The target was a glutaredoxin domain-containing protein from Leptospira, and the sequence used may represent only one domain of it. Its binding site lay mainly along the N-terminal helices, a surface rich in aromatic and aliphatic side chains and bordered by loops and charged residues.

The target sequence was: MSFFGVFWVILGTLLYTNREKFGFLKTSSFVFHSKQEAISNAEKNGKKGIILILTPNSCGECGVSTTFLEELNTLGWTILRLEEEDPDYETILLDDRFSEILPAIQESKPAWGVFNLGEGLLLTKPGLPNKSDLETIP

The starting design, a three-helix minibinder of 74 residues, was: SPSEEIIDLVKQIIDLIETFVKFVEEYMKNNGDDDKENKKELSFLESLADALKDAVDNDPDKIVDLLKIIIALV

Structure prediction before any mutation:
């Protein structure tokens, strides 16, 4: 029926004009905002561990591109991104697995760290991760 | 968890589906059209709209899965 063809064209146009909003669909399987979800994903999928990114509310993903996050996932890392309104933001530092990020947070907000499931902390840095950091991430 | 912008887009998709379904139902009624395939397609679209509304109200994580399905259909 031509009515249904027209409908799908209209829906396709609506999706296309809003395509910049769909970056989260690519990352939804490996970027999490809950500690337990990130740990579960990493354990279930045999990941090396978790890259924790702590960011202030004013610029949650500023400077961390979807493409870069995809590269980290390809290297075997689950992403845990916590912003100030996330329930785990303040409590993550009380978890022994992640508490070693504290010096980086004290130096600057945001901060990030690489936490291996078996070995624990491998790296922490103030600021946001970027492409130059790929060489330092195992 | 989808952003407020994504929720607003999903609401637009729901409105589009419901408006379209109403239009086709009235056209078929007014023209005596009882095409079985058209009814099957309408039923599918009605189910999709209902699933989207349920996800918006009760389970926002399902929105991700439903949007992936919609994109694949288009």
């Amino acid at each position: 029926m031509s009515f249904f063809g027209v409908f799908w064209v209209i829906l396709g146009t609506l999706l296309y004009t809003n395509r910049e909003k769909f970056g989260f669909l690519k990352t939804s399987s490996f970027v999490f905002h809950s500690k337990q979800e990130a740990i579960s994903n990493a354990e279930k999928n045999g990941k090396k561990g978790i890259i924790l990114i702590l960011t202030p509310n004013s610029c949650g993903e500023c400077g961390v591109s979807t493409t870069f996050l995809e590269e980290l996932n390809t290297l075997g890392w689950t992403i845990l991104r916590l912003e100030e309104e996330d329930p785990d933001y303040e409590t993550i530092l009380l978890d022994d697995r992640f508490s070693e990020i504290l010096p980086a947070i004290q130096e600057s907000k945001p901060a990030w760290g690489v936490f291996n499931l078996g070995e624990g902390l491998l790296l922490t840095k103030p600021g946001l991760p970027n492409k130059s950091d790929l060489e330092t991430i195992p | 968890s989808p952003s407020e912008e994504i929720i607003d887009l999903v609401k637009q998709i729901i409105d589009l589906i419901e408006t379209f379904v109403k239009f086709v139902e009235e056209y078929m009624k007014n023209n005596g059209d009882d095409d079985k395939e058209n009814k099957k397609e309408l039923s599918f679209l009605e189910s999709l709209a209902d699933a989207l509304k349920d996800a918006v109200d009760n389970d926002p994580d399902k929105i991700v899965d439903l949007l992936k399905i919609i994109i694949a259909l288009v």

All structures and binding effects described here were predicted computationally, and none is an experimental observation. Each mutant was made from, and compared with, the best binder found up to that point, termed the parent sequence.

The first mutant combined Glu5 to Ile and Ile6 to Leu in helix 1 with Leu45 to Val in helix 2, and the predicted advantage lay with the parent sequence. Ile5 still touched target Lys21 but offered no negative charge to complement it, while Leu6 kept target Phe22 and Phe24 and lost Lys21. The shorter Val45 retained only Phe7 of the target's Phe4, Phe7 and Trp8 cluster. A new contact between binder Pro2 and target Phe24 apparently did not compensate, and the mutations were discarded.

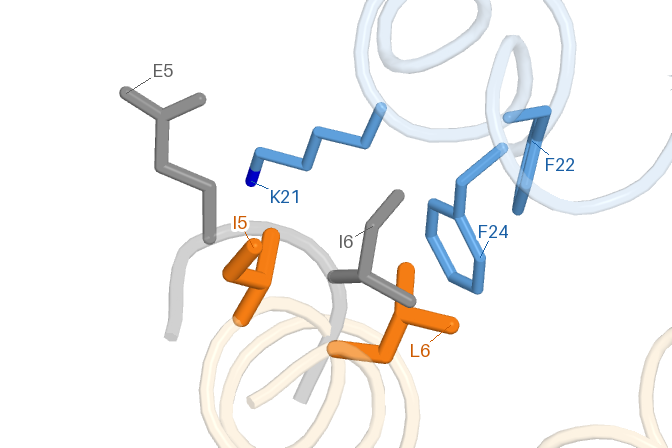
Ile6 to Leu and Glu5 to Ile beside target Lys21, Phe22 and Phe24, with old side chains gray, new ones orange and target residues blue. In every panel, a dashed line is a polar contact in that particular model; only those that persist from model to model count as bonds in the text.

Glu4 to Arg, Leu9 to Phe and Leu67 to Phe together produced much tighter predicted binding than the parent sequence. Glu4 had lacked a stable partner, whereas Arg4 reached target Glu85, an acidic loop residue suited to its positive charge. In helix 1, Phe9 kept target Leu14 and Asn18 and exchanged Phe22 for Leu15 and Lys21. In helix 3, Leu67 had only grazed the target, but Phe67 lay against its Leu15, Phe22, Phe24 and Leu25. Binder Ser1 also gained backbone hydrogen bonds to target Ser28 and Val31, although binder Ile70 lost target Leu11. The larger rings plausibly filled the hydrophobic surface more completely, but the individual contributions could not be separated. This mutant became the parent sequence.

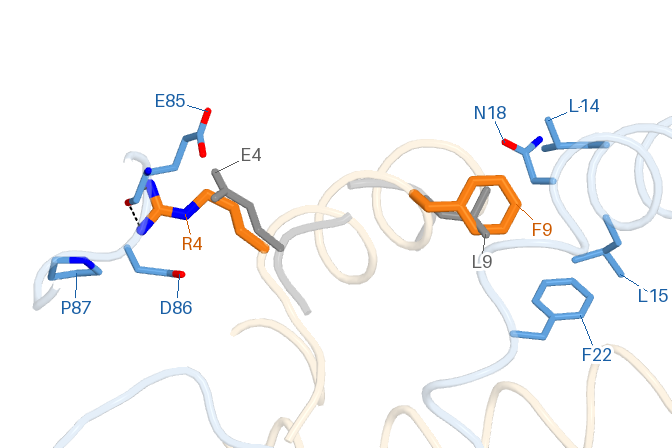
Leu9 to Phe and Glu4 to Arg, with the old binder laid onto the new pose, near target Leu14, Leu15, Asn18, Phe22 and Glu85.

Once Phe9 to Leu, Leu16 to Trp and Glu41 to Asp were introduced, the modelled interaction weakened. Leu9 gave up target Leu15 and Lys21. Further along helix 1, Leu16 had contacted target Phe7, Ile10 and Leu11, but Trp16 kept only Ile10, suggesting that the indole fitted this space poorly. Asp41 preserved the contact with target Phe4.

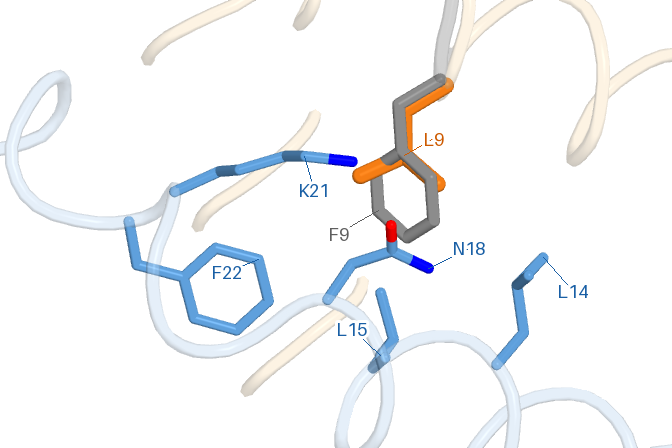
Phe9 to Leu among target Leu14, Leu15, Asn18, Lys21 and Phe22.

Arg4 to Lys, Phe9 to Leu and Asp50 to Asn amounted to a predicted setback. Lys4 retained the charge but scarcely reached target Glu85, and Leu9 again lost target Leu15 and Lys21. Position 50 had no lasting contact in either form. The binder's N-terminus also loosened, with Ser1 losing hydrogen bonds to target Ser28 and Val31, and Ser3 leaving target His33. Since both mutants that restored Leu9 fared worse, the ring probably mattered, although neither tested it alone.

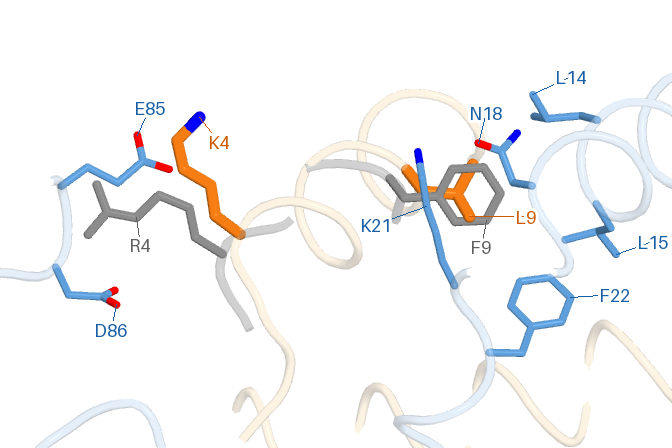
Phe9 to Leu and Arg4 to Lys near target Leu14, Leu15, Asn18, Lys21, Glu85 and Asp86.

For Ile6 to Phe with Phe9 to Ser, the predictions favored the parent sequence by a wide margin. The mutant could not be placed reliably on the target, so its contacts were unknown. A small, polar serine would probably leave target Leu14 and Leu15 uncovered, while a ring at position 6 might crowd target Lys21 and Phe24, against which isoleucine had rested.

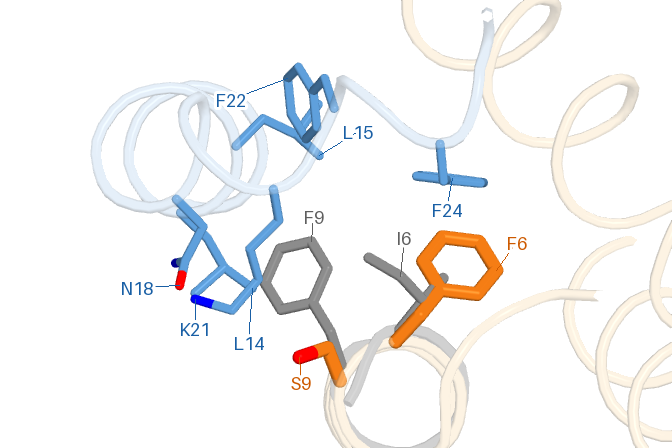
Phe9 to Ser and Ile6 to Phe, with the mutant laid onto the parent pose, near target Leu14, Leu15, Lys21 and Phe24.

Ser3 to Asn, Leu42 to Met and Leu67's successor Phe67 to Met gave predicted binding roughly equivalent to that of the parent sequence. Asn3 kept target His33, and Met42 kept target Phe4. Met67 held target Phe22 and Phe24 but lost Leu15 and Leu25, while binder Ile63 gained Phe24. A flexible hydrophobic side chain thus seemed tolerable at position 67, at least in this combination. The parent sequence was retained.

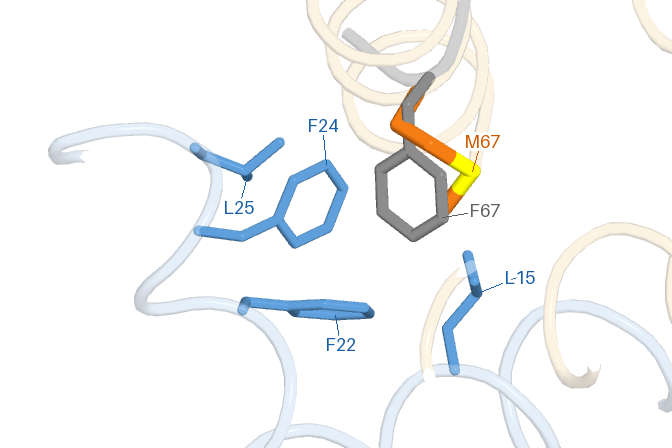
Phe67 to Met against target Leu15, Phe22, Phe24 and Leu25.

With Pro2 to Met and Leu45 to Trp, the computed interaction weakened sharply. Trp45 kept target Phe7 and Trp8 but traded Phe4 for Leu11, and binder Ile13 gained target Leu14. Met2 settled against target Phe24, whereas proline had lain loosely by target Ser28 and His33, and binder Ser1 lost its hydrogen bonds to target Ser28 and Val31. Proline restricts the backbone, so its removal may have unsettled the terminus, although the bulk of Trp45 could also have been responsible.

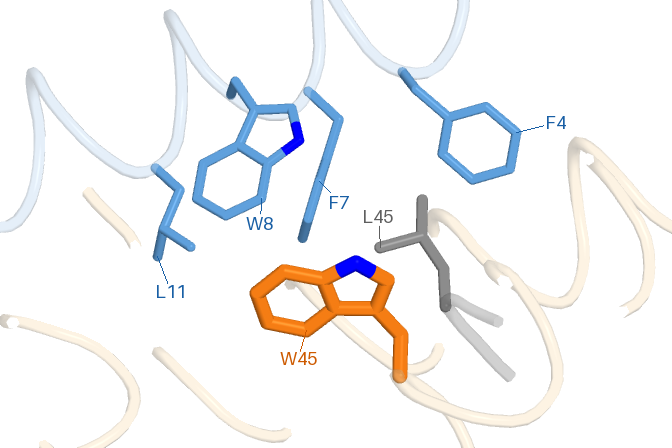
Leu45 to Trp beside target Phe4, Phe7, Trp8 and Leu11.

Leu45 to Tyr, Val64 to Phe and Leu73 to Lys were, by prediction, a severe setback. No dependable complex was obtained. The mutations put rings where aliphatic residues had met the target's aromatic cluster and its Phe24 and Leu25, and placed a charge beside target Trp8. Crowding or the cost of burying polar groups could have explained the result.

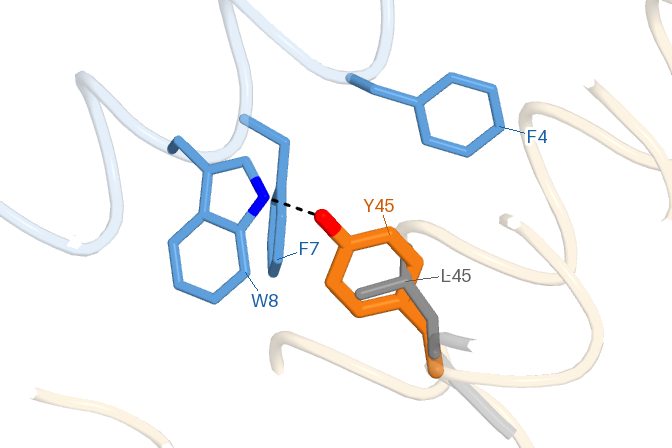
Leu45 to Tyr beside target Phe4, Phe7 and Trp8.

Against Phe9 to Met with Phe20 to Tyr, the parent sequence held a large predicted advantage. The mutant's position on the target was uncertain. Methionine removed the flat ring that had covered target Leu14 and Leu15. Binder Phe20 had sat among target Phe3, Phe4 and Phe7, where an added hydroxyl might find no hydrogen-bonding partner. Even these conservative mutations were therefore poorly tolerated together.

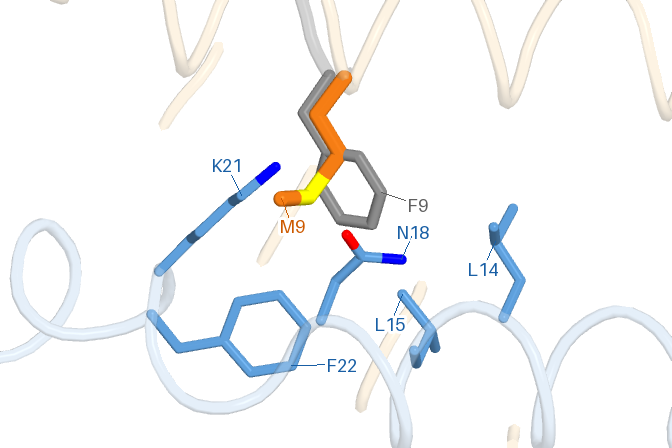
Phe9 to Met among target Leu14, Leu15, Asn18, Lys21 and Phe22.

Ile13 to Thr, Leu16 to Trp and Ile70 to Leu led to far looser predicted binding than the parent sequence, with no trustworthy binding geometry. Binder Ile13 and Leu16 had both covered target Leu11, whereas Ile70 had only brushed target Leu11 and Leu15. Threonine added polarity to this hydrophobic stretch, and Trp16 may have fitted badly, as it appeared to earlier.

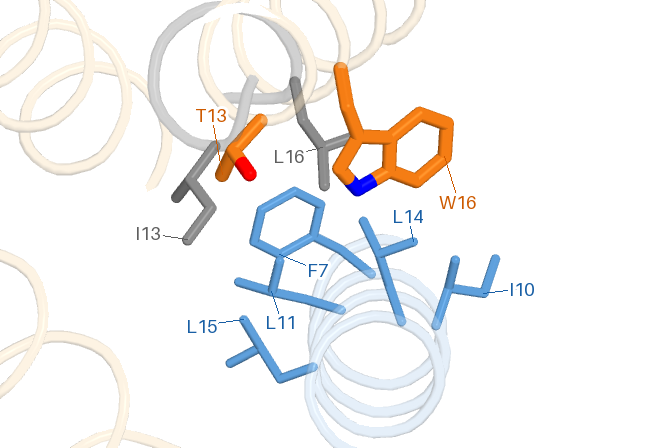
Leu16 to Trp and Ile13 to Thr near target Phe7, Ile10, Leu11, Leu14 and Leu15.

When Ile13 to Thr was paired with Ile71 to Tyr, the expected interaction weakened greatly, and the binder again lacked a well-defined placement. Ile71 in helix 3 had rested on target Phe22, where tyrosine may have been too large or polar. The recurrence of Thr13 suggested that target Leu11 needed a nonpolar partner, though this mutation was never isolated.

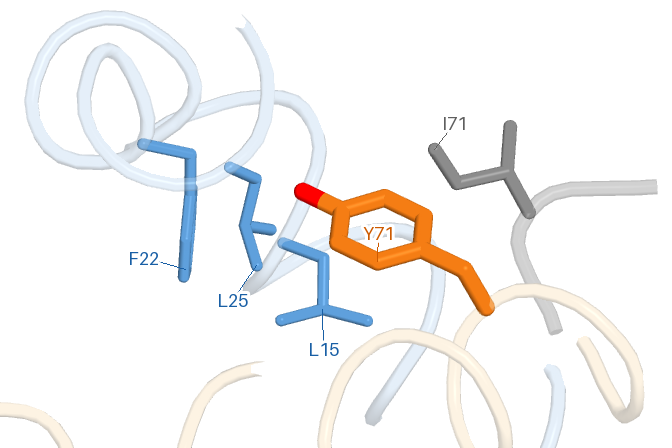
Ile71 to Tyr near target Leu15, Phe22 and Leu25.

Glu5 to Ser with Ile6 to Val yielded a predicted improvement. In the parent sequence, Glu5 had formed a salt bridge with target Lys21, which Ser5 hardly contacted. Val6 also lost Lys21 but kept target Phe24, and binder Ile63 gained Phe24, as it had in the neutral Met67 mutant. These contacts did not readily explain the gain. Smaller side chains may have let helix 1 seat more comfortably, and an exposed salt bridge often contributes little because water solvates both charges well. Both mutations were carried into the new parent sequence.

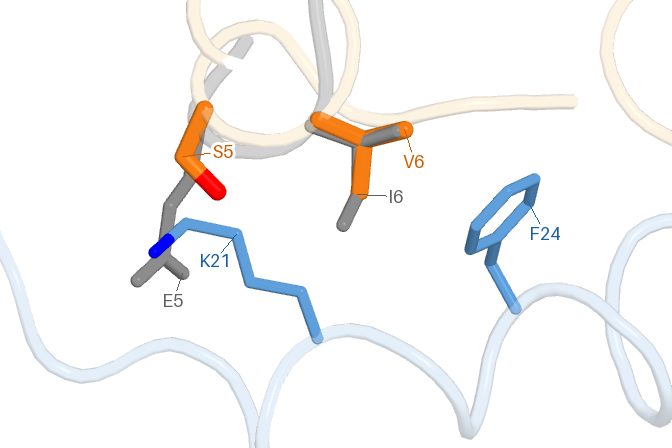
Ile6 to Val and Glu5 to Ser beside target Lys21 and Phe24.

With Val64 to Trp, Lys68 to Phe and Leu73 to Gln, all in helix 3, the predicted advantage went heavily to the parent sequence. Trp64 kept target Leu25 but exchanged Phe24 for Phe22. Phe68 found no persistent partner where lysine had skimmed target Leu25, and Gln73 presented a polar amide to target Trp8. Binder Phe44 and Ile70 gained target Trp8 and Leu11, respectively, but binder Phe9 lost target Leu14 and the N-terminal contacts diminished. The added bulk may have shifted the binder as a whole.

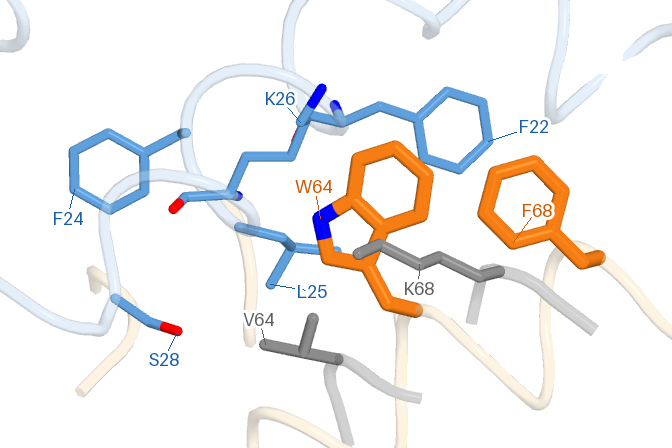
Val64 to Trp and Lys68 to Phe near target Phe22, Phe24, Leu25, Lys26 and Ser28.

Val64 to His and Val74 to Met produced much looser modelled binding than the parent sequence. His64 kept target Phe24 and Leu25 and added a hydrogen bond to the Leu25 backbone, while binder Arg4 gained one to the backbone of target Glu85. The C-terminal Met74 kept target Trp8 and Leu15 but exchanged Leu11 for Gly12. Binder Ser1 lost target Phe32 and a hydrogen bond to target Ser28. These changes only partly explained so large a decline, but compact valines seemed to suit these sites better.

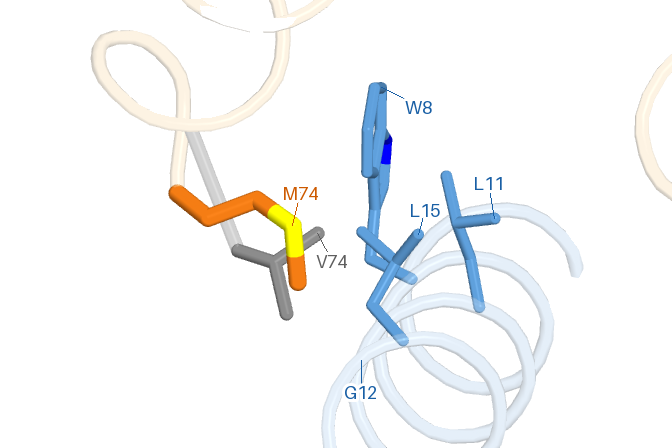
Val74 to Met beside target Trp8, Leu11, Gly12 and Leu15.

After Asp8 to Asn and Asn38 to His were introduced, the predicted interaction weakened. Asn8 formed a hydrogen bond with target Glu85 where aspartate had lacked a partner, and His38 maintained the helix 2 contact with target Phe4. Binder Arg4 gained a backbone hydrogen bond to target Asp86, but binder Ser1 abandoned target Ser28 and Val31 for Glu37. The new polar contacts may have been worth less than the backbone pairing they replaced.

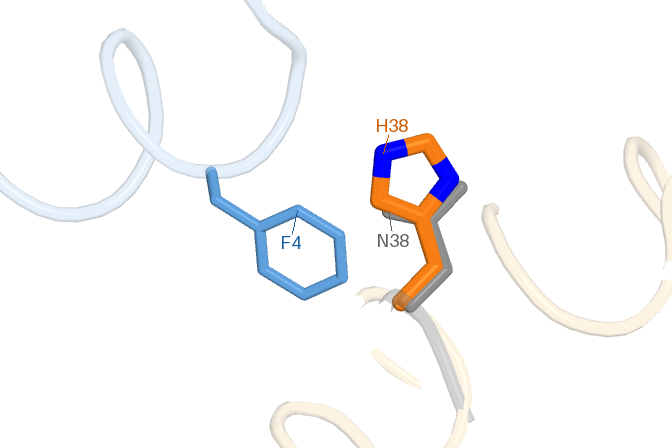
Asn38 to His beside target Phe4.

Pro2 to Trp with Arg4 to Gly was a major predicted setback. Gly4 could not maintain the salt bridge that arginine had made with target Glu85, and glycine also tends to destabilize helices. Trp2 leaned on target Phe24 and binder Phe9 gained target Phe22, but binder Ser1 lost its hydrogen bonds to target Ser28 and Val31, as in the earlier mutant lacking Pro2.

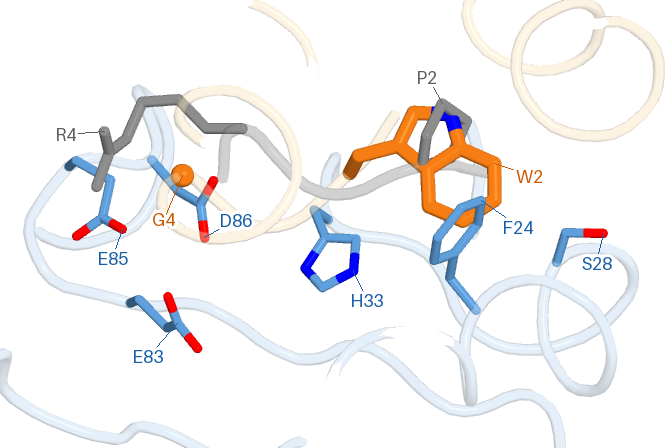
Pro2 to Trp and Arg4 to Gly near target Phe24, Ser28, His33, Glu83, Glu85 and Asp86.

The best design overall carried Glu4 to Arg, Glu5 to Ser, Ile6 to Val, Leu9 to Phe and Leu67 to Phe. It was predicted to bind far better than the starting design, with a confidently modelled interface.

Its sequence was: SPSRSVIDFVKQIIDLIETFVKFVEEYMKNNGDDDKENKKELSFLESLADALKDAVDNDPDKIVDLFKIIIALV

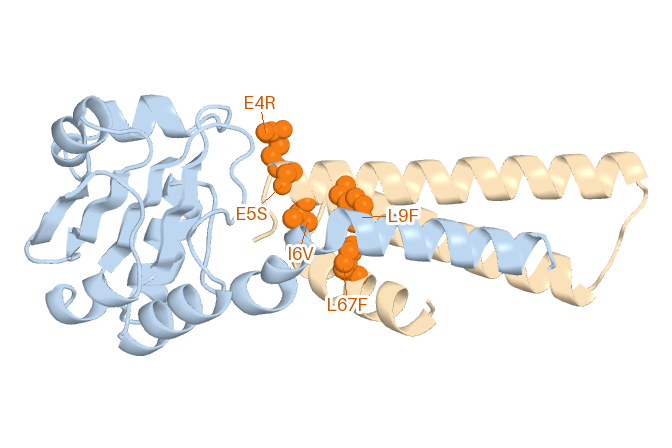
The whole final complex, with the target pale blue, the binder pale orange and the side chains that differ from the start as orange spheres.

Taken together, the predictions favored closely fitted hydrophobic coverage of the target helices, although most positions were tested only in combination. They favored binder Phe9 over target Leu14 and Leu15, and phenylalanine, or perhaps methionine, at binder position 67 against target Phe22 and Phe24. Binder Phe20 and Leu45 served the target's N-terminal aromatic cluster, while aliphatic residues at binder positions 13, 16, 64, 71, 73 and 74 covered the surface from target Phe7 to Leu25. At the edge, the predictions preferred small residues at binder positions 5 and 6, Arg4 opposite target Glu85, and a Ser1 and Pro2 terminus pairing with the backbone of target Ser28 and Val31. They disfavored larger rings at binder positions 16, 45 and 64, polar substitutions within the hydrophobic patch, and new contacts gained at the expense of that terminal pairing.